# Fitting a nanobody to the strands and loops of an archaeal HSP20

The chemical problem at this site was to cover exposed hydrophobic side chains, among them a tryptophan, leucines and prolines, while accommodating the charged residues beside them. The surface belonged to the heat shock protein HSP20 from Syntrophoarchaeum, and the binder was a nanobody.

Target sequence: MVDLPEEVFTTPPRDPIVDLFLADGEIHVTCELLGVDEESIHVCVKERTLVIHATGGMDIHTREIWLPVPVETDEIKKHYKNGVLEIILKQRSS

Starting nanobody: QVQLQESGGGLVQAGGSLRLSCAASGNTLSTINSGWYRQAPGKEREFVAAIDTGGLKLYADSVKGRFTISRDNAKNTVYLQMNSLKPEDTAVYYCASGDDDYWGQGTQVTVSS

Computed backbone of the complex, before any changes:
């Protein structure tokens, strides 16, 4: 499985499936999300929780990731490639 | 109500290390998300590191690789190990829990050149 930040590739036993960091007012989330249809991936923010919902075959995938800062809920970028979902959020300034 | 108390701050030379502790009472830290935030004079408070209920660790880019957050559930305490400290790390460090619902009073970290 491919994670974007290089330091997360040092083969942990169950590969941490989420990496999150803050830089320049943005929150970058990478999430391993295997076996899903790309068009089924829905991402939203409810309060301080990033919610990822996707389907693939007969499986439903839901992931909730806590956000350590408030974010803009209507400015969410996502990219999915090779089983890895990248999400970019903007930190709310106030 | 959760009460949080930070400790472990102090004066340290650049390149040095400190370990901050955040002891909680009134609720178990393993059931709520916890984090460290800091505020330097004349600047807005900024996120430093956090650990969620599942143990996922989160870091600001400016501290990644130098700081490590951890939680000891038996002691109901969250730690911040700060290595390779720089003068720009000088700030009051706050422990917070929940969605910013509970805050400690802060501990001063001063890094001299």
């Amino acid at each position: 499985m491919v994670d974007l930040p290089e330091e997360v590739f040092t083969t942990p036993p169950r590969d941490p499936i989420v990496d999150l960091f803050l830089a320049d007012g943005e929150i970058h989330v990478t999430c391993e999300l295997l076996g899903v249809d790309e068009e089924s991936i829905h991402v939203c923010v409810k309060e301080r929780t990033l919610v990822i919902h996707a389907t693939g075959g007969m499986d439903i995938h839901t992931r909730e990731i806590w956000l350590p800062v408030p974010v803009e809920t209507d400015e969410i970028k996502k990219h999915y490639k090779n089983g890895v979902l990248e999400i970019i959020l903007k930190q709310r300034s106030s | 109500q959760v009460q949080l108390q930070e400790s472990g701050g102090g004066l340290v030379q650049a390149g040095g290390s400190l370990r901050l502790s955040c002891a909680a009472s009134g609720n178990t830290l393993s059931t709520i998300n916890s984090g460290w935030y800091r505020q330097a004079p004349g600047k807005e408070r900024e996120f430093v590191a956090a650990i969620d209920t599942g143990g996922l660790k989160l870091y600001a880019d400016s501290v990644k690789g130098r700081f490590t957050i951890s939680r000891d559930n038996a002691k109901n305490t969250v730690y911040l190990q700060m290595n390779s400290l720089k003068p720009e790390d000088t700030a009051v460090y706050y422990c917070a829990s929940g969605d910013d619902d509970y805050w400690g009073q802060g501990t001063q970290v001063t890094v001299s050149s």

Numbering runs sequentially along each chain and follows no antibody scheme. All the structures here were computed, and the effects on binding, however plausible, were predicted and never measured.

In the starting model, the binder's Asn33, Ala50, Asp52 and Leu58 gathered around the target's Trp66. Its Phe47 covered the target's Leu22, Pro68 and Val69, and its CDR3 aspartates, Asp99 and Asp100, met the target's Arg48. Each mutant was built on the reference, the best design up to that point, and compared with it.

## The binder's loops around Trp66

Under Asn33Glu + Ser34Ala + Asp52Glu, predicted affinity moved downward. The binder's Asn33 and Asp52 had rested against the target's Trp66, while Ser34 had no steady contact. The mutant could not be placed reliably. Longer acidic side chains may have suited the indole ring poorly, but no single change could be blamed.

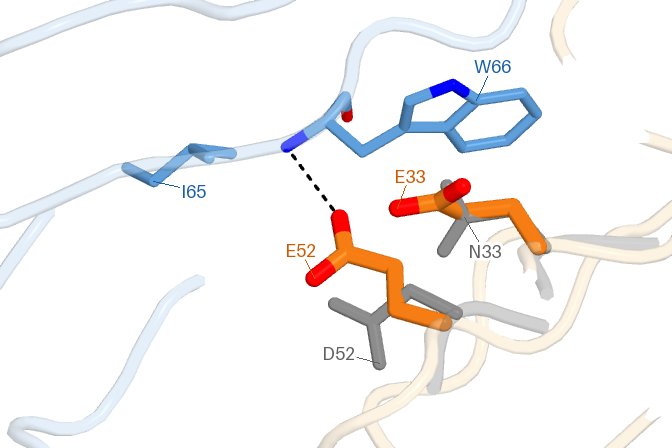
Asp52Glu and Asn33Glu near the target's Ile65 and Trp66, with old side chains in gray, new ones in orange and target residues in blue. The close-ups each come from a single predicted structure, whose polar contacts are dashed; only those that persist from model to model count as bonds in the text.

With Asn33Met + Tyr59Trp + Asp100Trp in place, the target was predicted to be engaged far worse than by the reference. The changes replaced a neighbor of Trp66, a tyrosine that grazed the target's Leu20 to Leu22, and the aspartate paired with Arg48. No dependable complex emerged. Losing that salt bridge was one plausible cause among several.

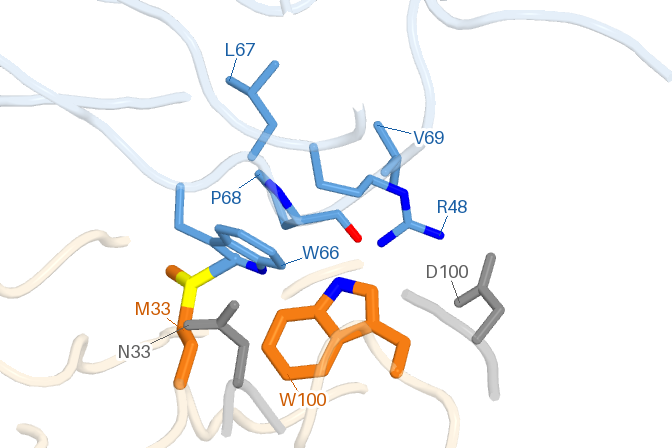
Asp100Trp and Asn33Met with the target's Arg48, Trp66 and Pro68.

Scoring placed Ser34Phe about level with the reference in predicted binding. Where the CDR1 serine had made no steady contact, the new ring only brushed Trp66, and the binder's Leu58 lost its hold on that tryptophan. The bulk seemed tolerated without adding much, and the change was not kept.

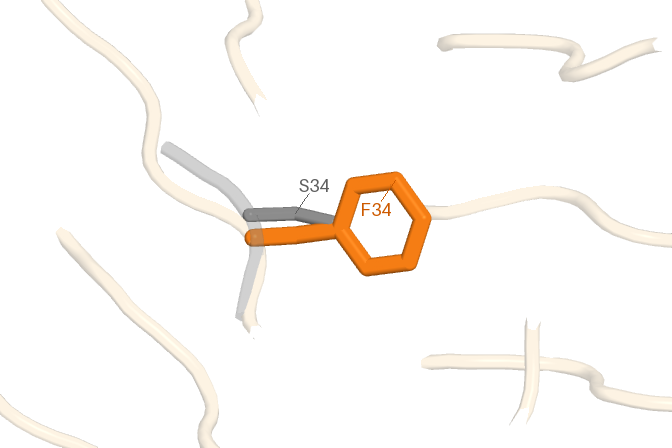
Ser34Phe, with no target residue close enough to be drawn.

## The CDR3 aspartates and Asn33 of CDR1

The Asp99Trp mutant was predicted to be far less able to bind. Asp99 had hydrogen-bonded to the target's Trp66 and lain against Arg48, though close to the like-charged Glu47. With tryptophan, the binding mode became uncertain. Any relief from repulsion was apparently outweighed by the added bulk or the loss of a hydrogen-bond acceptor.

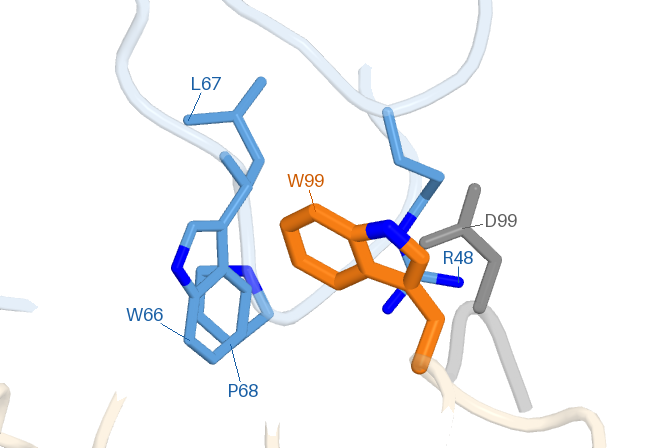
Asp99Trp beside the target's Arg48, Trp66 and Pro68.

The binder bearing Asp100His was expected to engage the target far less tightly than the reference. It had no trustworthy placement. Histidine, mostly neutral, could not reproduce the aspartate's salt bridge to Arg48, which suggested that this charge pair helped hold CDR3 down.

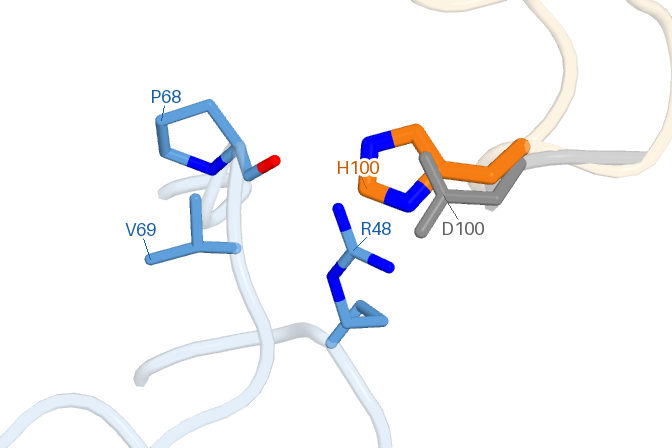
Asp100His laid onto the earlier design's pose, near the target's Arg48, Pro68 and Val69.

Under Asn33Ile, computed affinity fell steeply. The asparagine had lain against Trp66, and the isoleucine mutant gave no reliable arrangement. A hydrophobic residue might seem a natural partner for an indole, but this spot may have needed the shape or polarity of the amide.

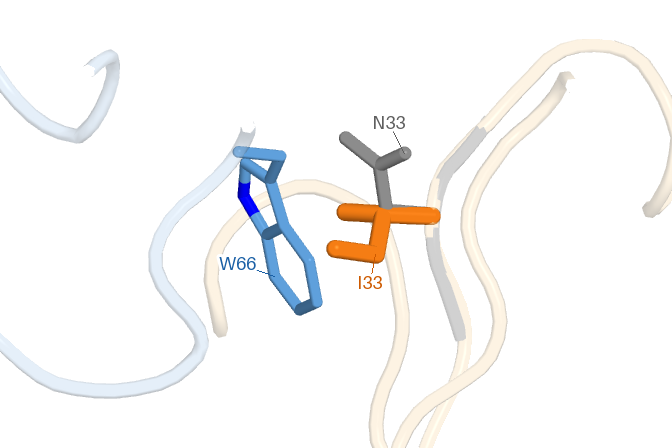
Asn33Ile laid onto the earlier design's pose, beside the target's Trp66.

With Asp99Glu in place, modelled binding was worse than for the reference. The charge was retained, yet the complex became ill-defined. An extra methylene may have carried the carboxylate past the position from which aspartate reached both Trp66 and Arg48.

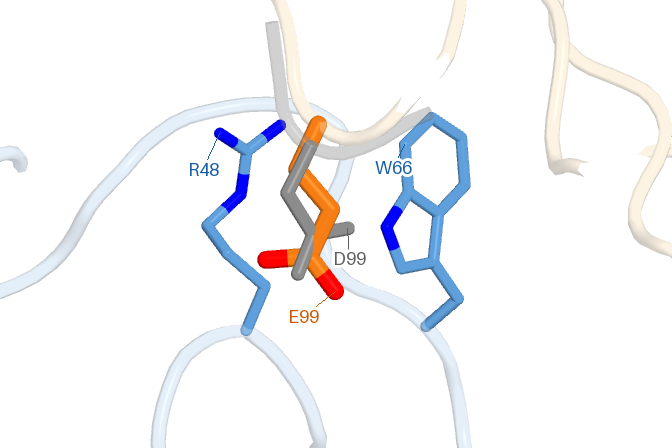
Asp99Glu with the target's Arg48 and Trp66.

Asn33Trp scored far below the reference in predicted binding. A second indole could in principle have stacked against the target's Trp66, but no credible complex formed. Together with the isoleucine result, this suggested that greater hydrophobicity was no substitute for the fit of asparagine.

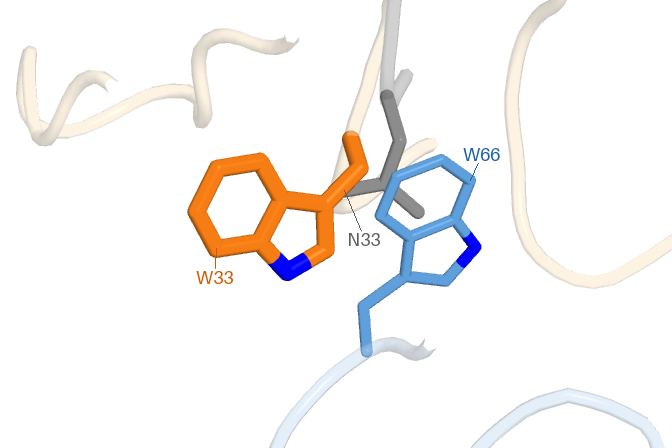
Asn33Trp next to the target's Trp66.

## CDR2 and the neighboring CDR1 positions

The Ala50Ile mutant was predicted to be far better able to bind, and it became the reference. Alanine had touched only Trp66, whereas isoleucine reached Pro68 as well, plausibly filling nonpolar space between them. The binder also resettled. Its Tyr37 gained a hydrogen bond to Arg48, Phe47 reached Leu20, and Leu58 left Trp66 and Pro68 and picked up Val18. Its Asp61 lost a backbone hydrogen bond with Leu22. The gain may therefore have reflected the new seating as much as the local contact.

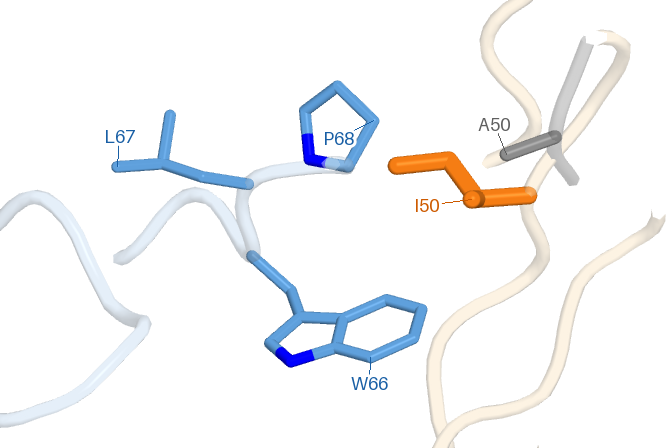
Ala50Ile against the target's Trp66, Leu67 and Pro68.

The binder bearing Asn33Asp was expected to hold the target far less tightly than this new reference, and it could not be positioned with confidence. Aspartate nearly matches asparagine in shape, so the likely trouble was a charge against Trp66, or the loss of the amide's hydrogen-bond donor.

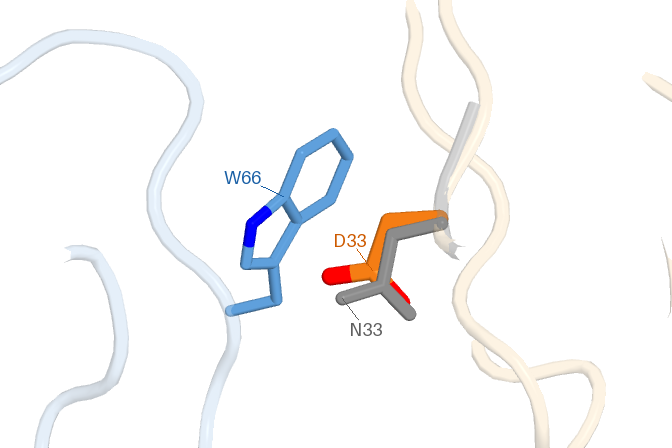
Asn33Asp laid onto the earlier design's pose, by the target's Trp66.

Under Leu58Met, predicted affinity dropped sharply. The leucine had been covering the target's Val18 and Leu20, and the methionine mutant had no well-defined binding mode. In this setting, alongside Ile50, a flexible chain may have been a poor replacement for a compact, branched one.

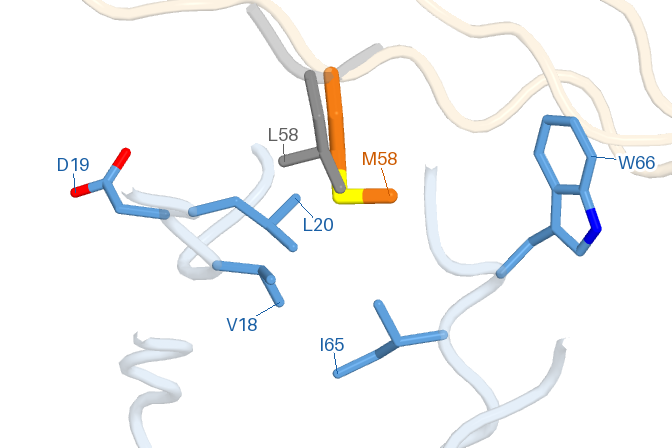
Leu58Met near the target's Val18, Leu20 and Trp66.

With Ser34Asn in place, the target was engaged worse in the predictions than by the reference. Both side chains only skimmed Trp66, so the contacts did not explain the loss.

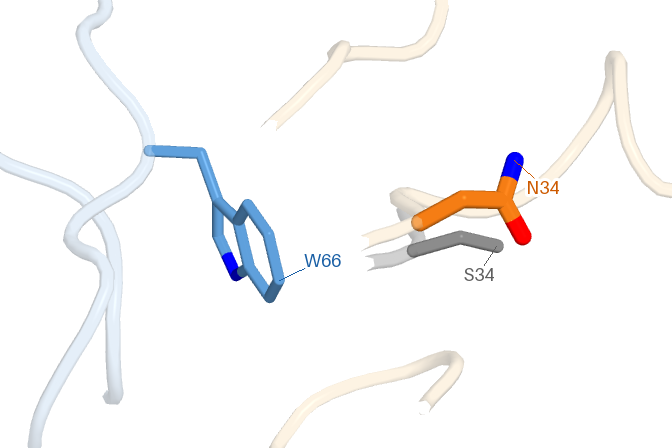
Ser34Asn near the target's Trp66.

Scoring of Tyr59Trp put its predicted binding far below the reference. Old and new rings alike made only a glancing contact with the target's Leu20, which left so large a drop unexplained.

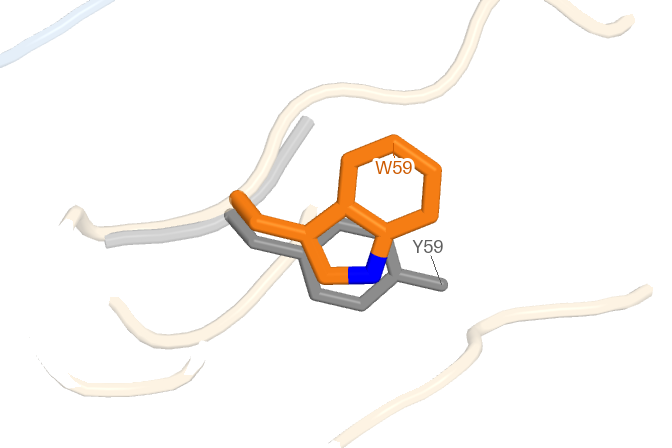
Tyr59Trp, with no target residue within drawing distance.

The Asn33Asp + Ser34Phe + Ile51Gln mutant was thought, from the computation, to be far less able to bind. Asn33 had sat against Trp66, with the other two positions at its fringe, and afterward the complex was uncertain. Asn33Asp alone had done similar damage, so little could be learned about its companions.

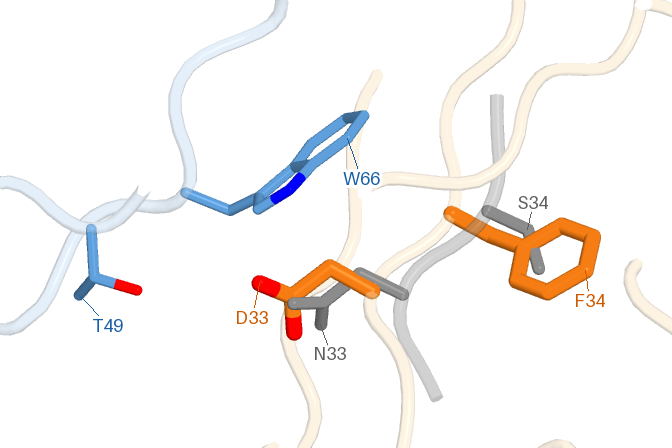
Asn33Asp and Ser34Phe with the target's Thr49 and Trp66.

## CDR3 and the Leu20, Trp66 and Pro68 patch

The binder bearing Asp99Glu, this time on the Ile50 background, was predicted to engage the target less tightly than the reference. Here the contacts could be read. Glutamate gave up the hydrogen bond to Trp66 and the contact with Arg48, yet stayed near the target's Glu47. It seemed to keep the aspartate's liability without its benefits.

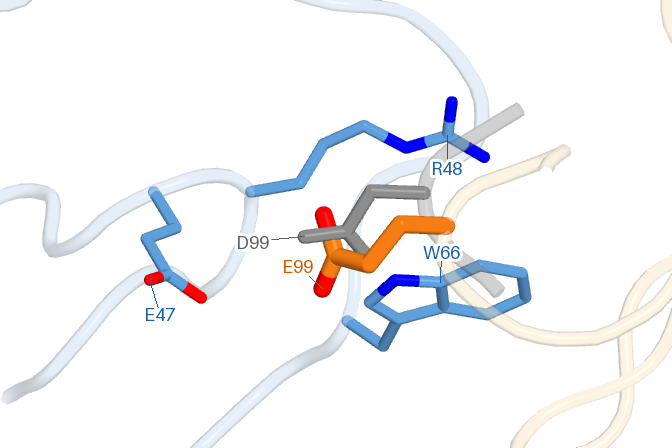
Asp99Glu among the target's Glu47, Arg48 and Trp66.

Under Ser34Phe + Ile50Gly + Leu58Met, predicted affinity moved upward, and all three changes were carried into the new reference. Glycine withdrew from Pro68 and hardly reached Trp66. Met58 gave up Val18 but spanned Leu20, Trp66 and Pro68, while Phe34 stayed peripheral. The binder's Tyr59 gained a backbone hydrogen bond with Leu22, Asp52 gained contact with Trp66, and Phe47 traded Leu20 for Val69. Hydrogen bonds from its Tyr37 to Arg48 and from its Lys64 to the Leu20 backbone were lost.

Since Leu58Met alone had fared so badly, one reading was that removing the isoleucine opened room for methionine over Trp66 and Pro68. No mutant tested that pair without Phe34, so the credit belonged to the combination.

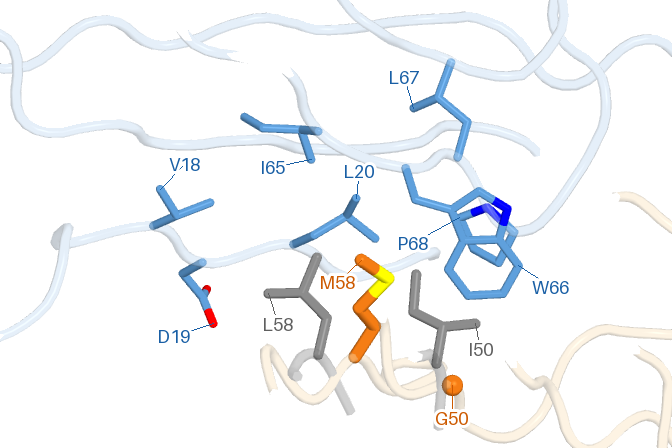
Leu58Met and Ile50Gly with the target's Val18, Leu20, Trp66 and Pro68.

With Asp52Val + Tyr59Ser + Asp99Tyr in place, modelled binding was far worse than for the reference. The changes struck a Trp66 contact, the residue whose backbone paired with Leu22, and the aspartate reaching Trp66 and Arg48. No reliable complex remained. The result fitted the earlier sensitivity of position 99 without isolating it.

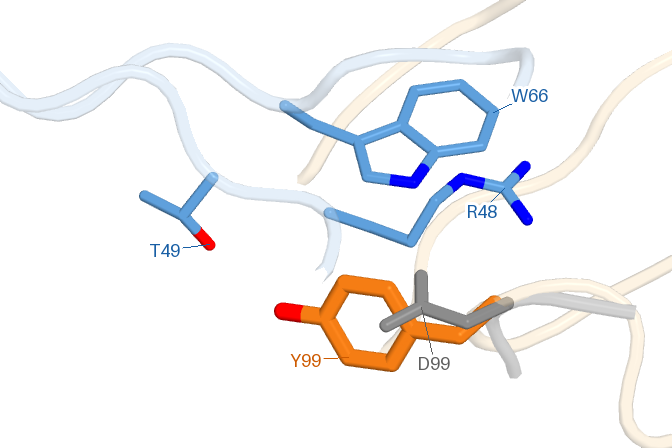
Asp99Tyr laid onto the earlier design's pose, near the target's Arg48, Thr49 and Trp66.

Asp100Leu scored below the reference in predicted binding. Leucine still leaned on Arg48 but could form no salt bridge. The binder's Gly98 gained a backbone hydrogen bond to Trp66, while Asp99 lost its contacts with Trp66 and Arg48 and moved away from Glu47. The charge pair had probably helped position the neighboring part of CDR3 too.

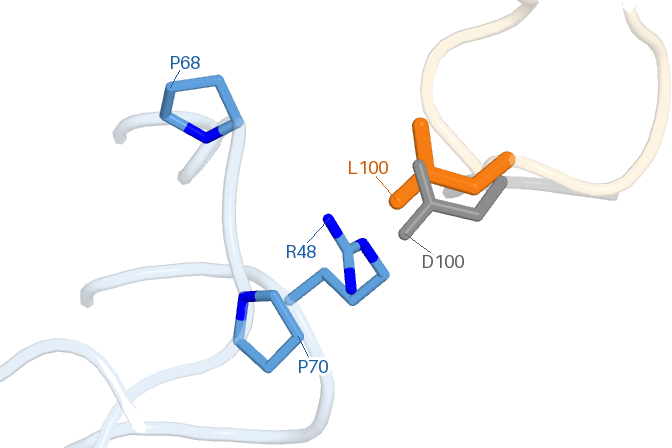
Asp100Leu beside the target's Arg48, Pro68 and Pro70.

## The interface as a whole

The best design differed from the start by Ser34Phe + Ala50Gly + Leu58Met. Its predicted binding was far better than the starting nanobody's, and its interface was modelled with confidence.

Final nanobody: QVQLQESGGGLVQAGGSLRLSCAASGNTLSTINFGWYRQAPGKEREFVAGIDTGGLKMYADSVKGRFTISRDNAKNTVYLQMNSLKPEDTAVYYCASGDDDYWGQGTQVTVSS

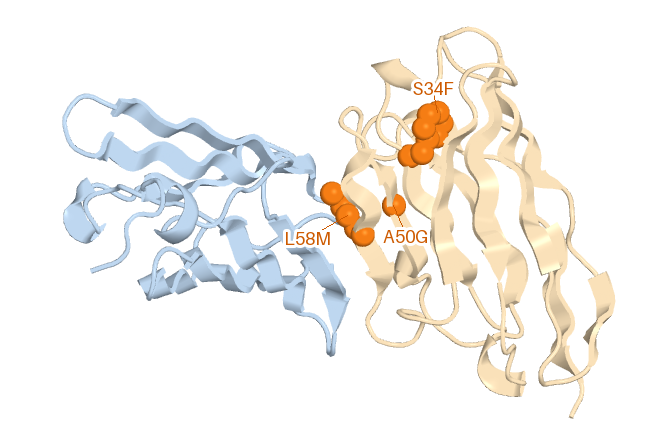
The final complex, with the target in pale blue, the binder in pale orange and the side chains that differ from the start as orange spheres.

The predictions favored nonpolar cover over the target's Leu20, Trp66 and Pro68, with binder positions 50 and 58 chosen together. Ile50 worked with Leu58, and Gly50 worked better with Met58 in the presence of Phe34, whereas Ile50 with Met58 did badly. Around that patch, the binder's Phe47 covered Leu22, Pro68 and Val69, Leu56 met Val18, and Asp52 lay against Trp66. Its Tyr37 hydrogen-bonded to the Pro68 backbone, Tyr59 and Asp61 paired backbone to backbone with Leu22, and Lys64 formed a salt bridge with Asp19. Of these surrounding positions, only 59 was varied alone, and there tyrosine was preferred to tryptophan.

At the polar positions, the predictions favored small, exactly fitting side chains: a neutral asparagine at 33 against Trp66, an aspartate at 99 reaching Trp66 and Arg48, and another at 100 pairing with Arg48. They argued against hydrophobic or charged replacements at 33, anything longer at 99, and giving up the negative charge at 100.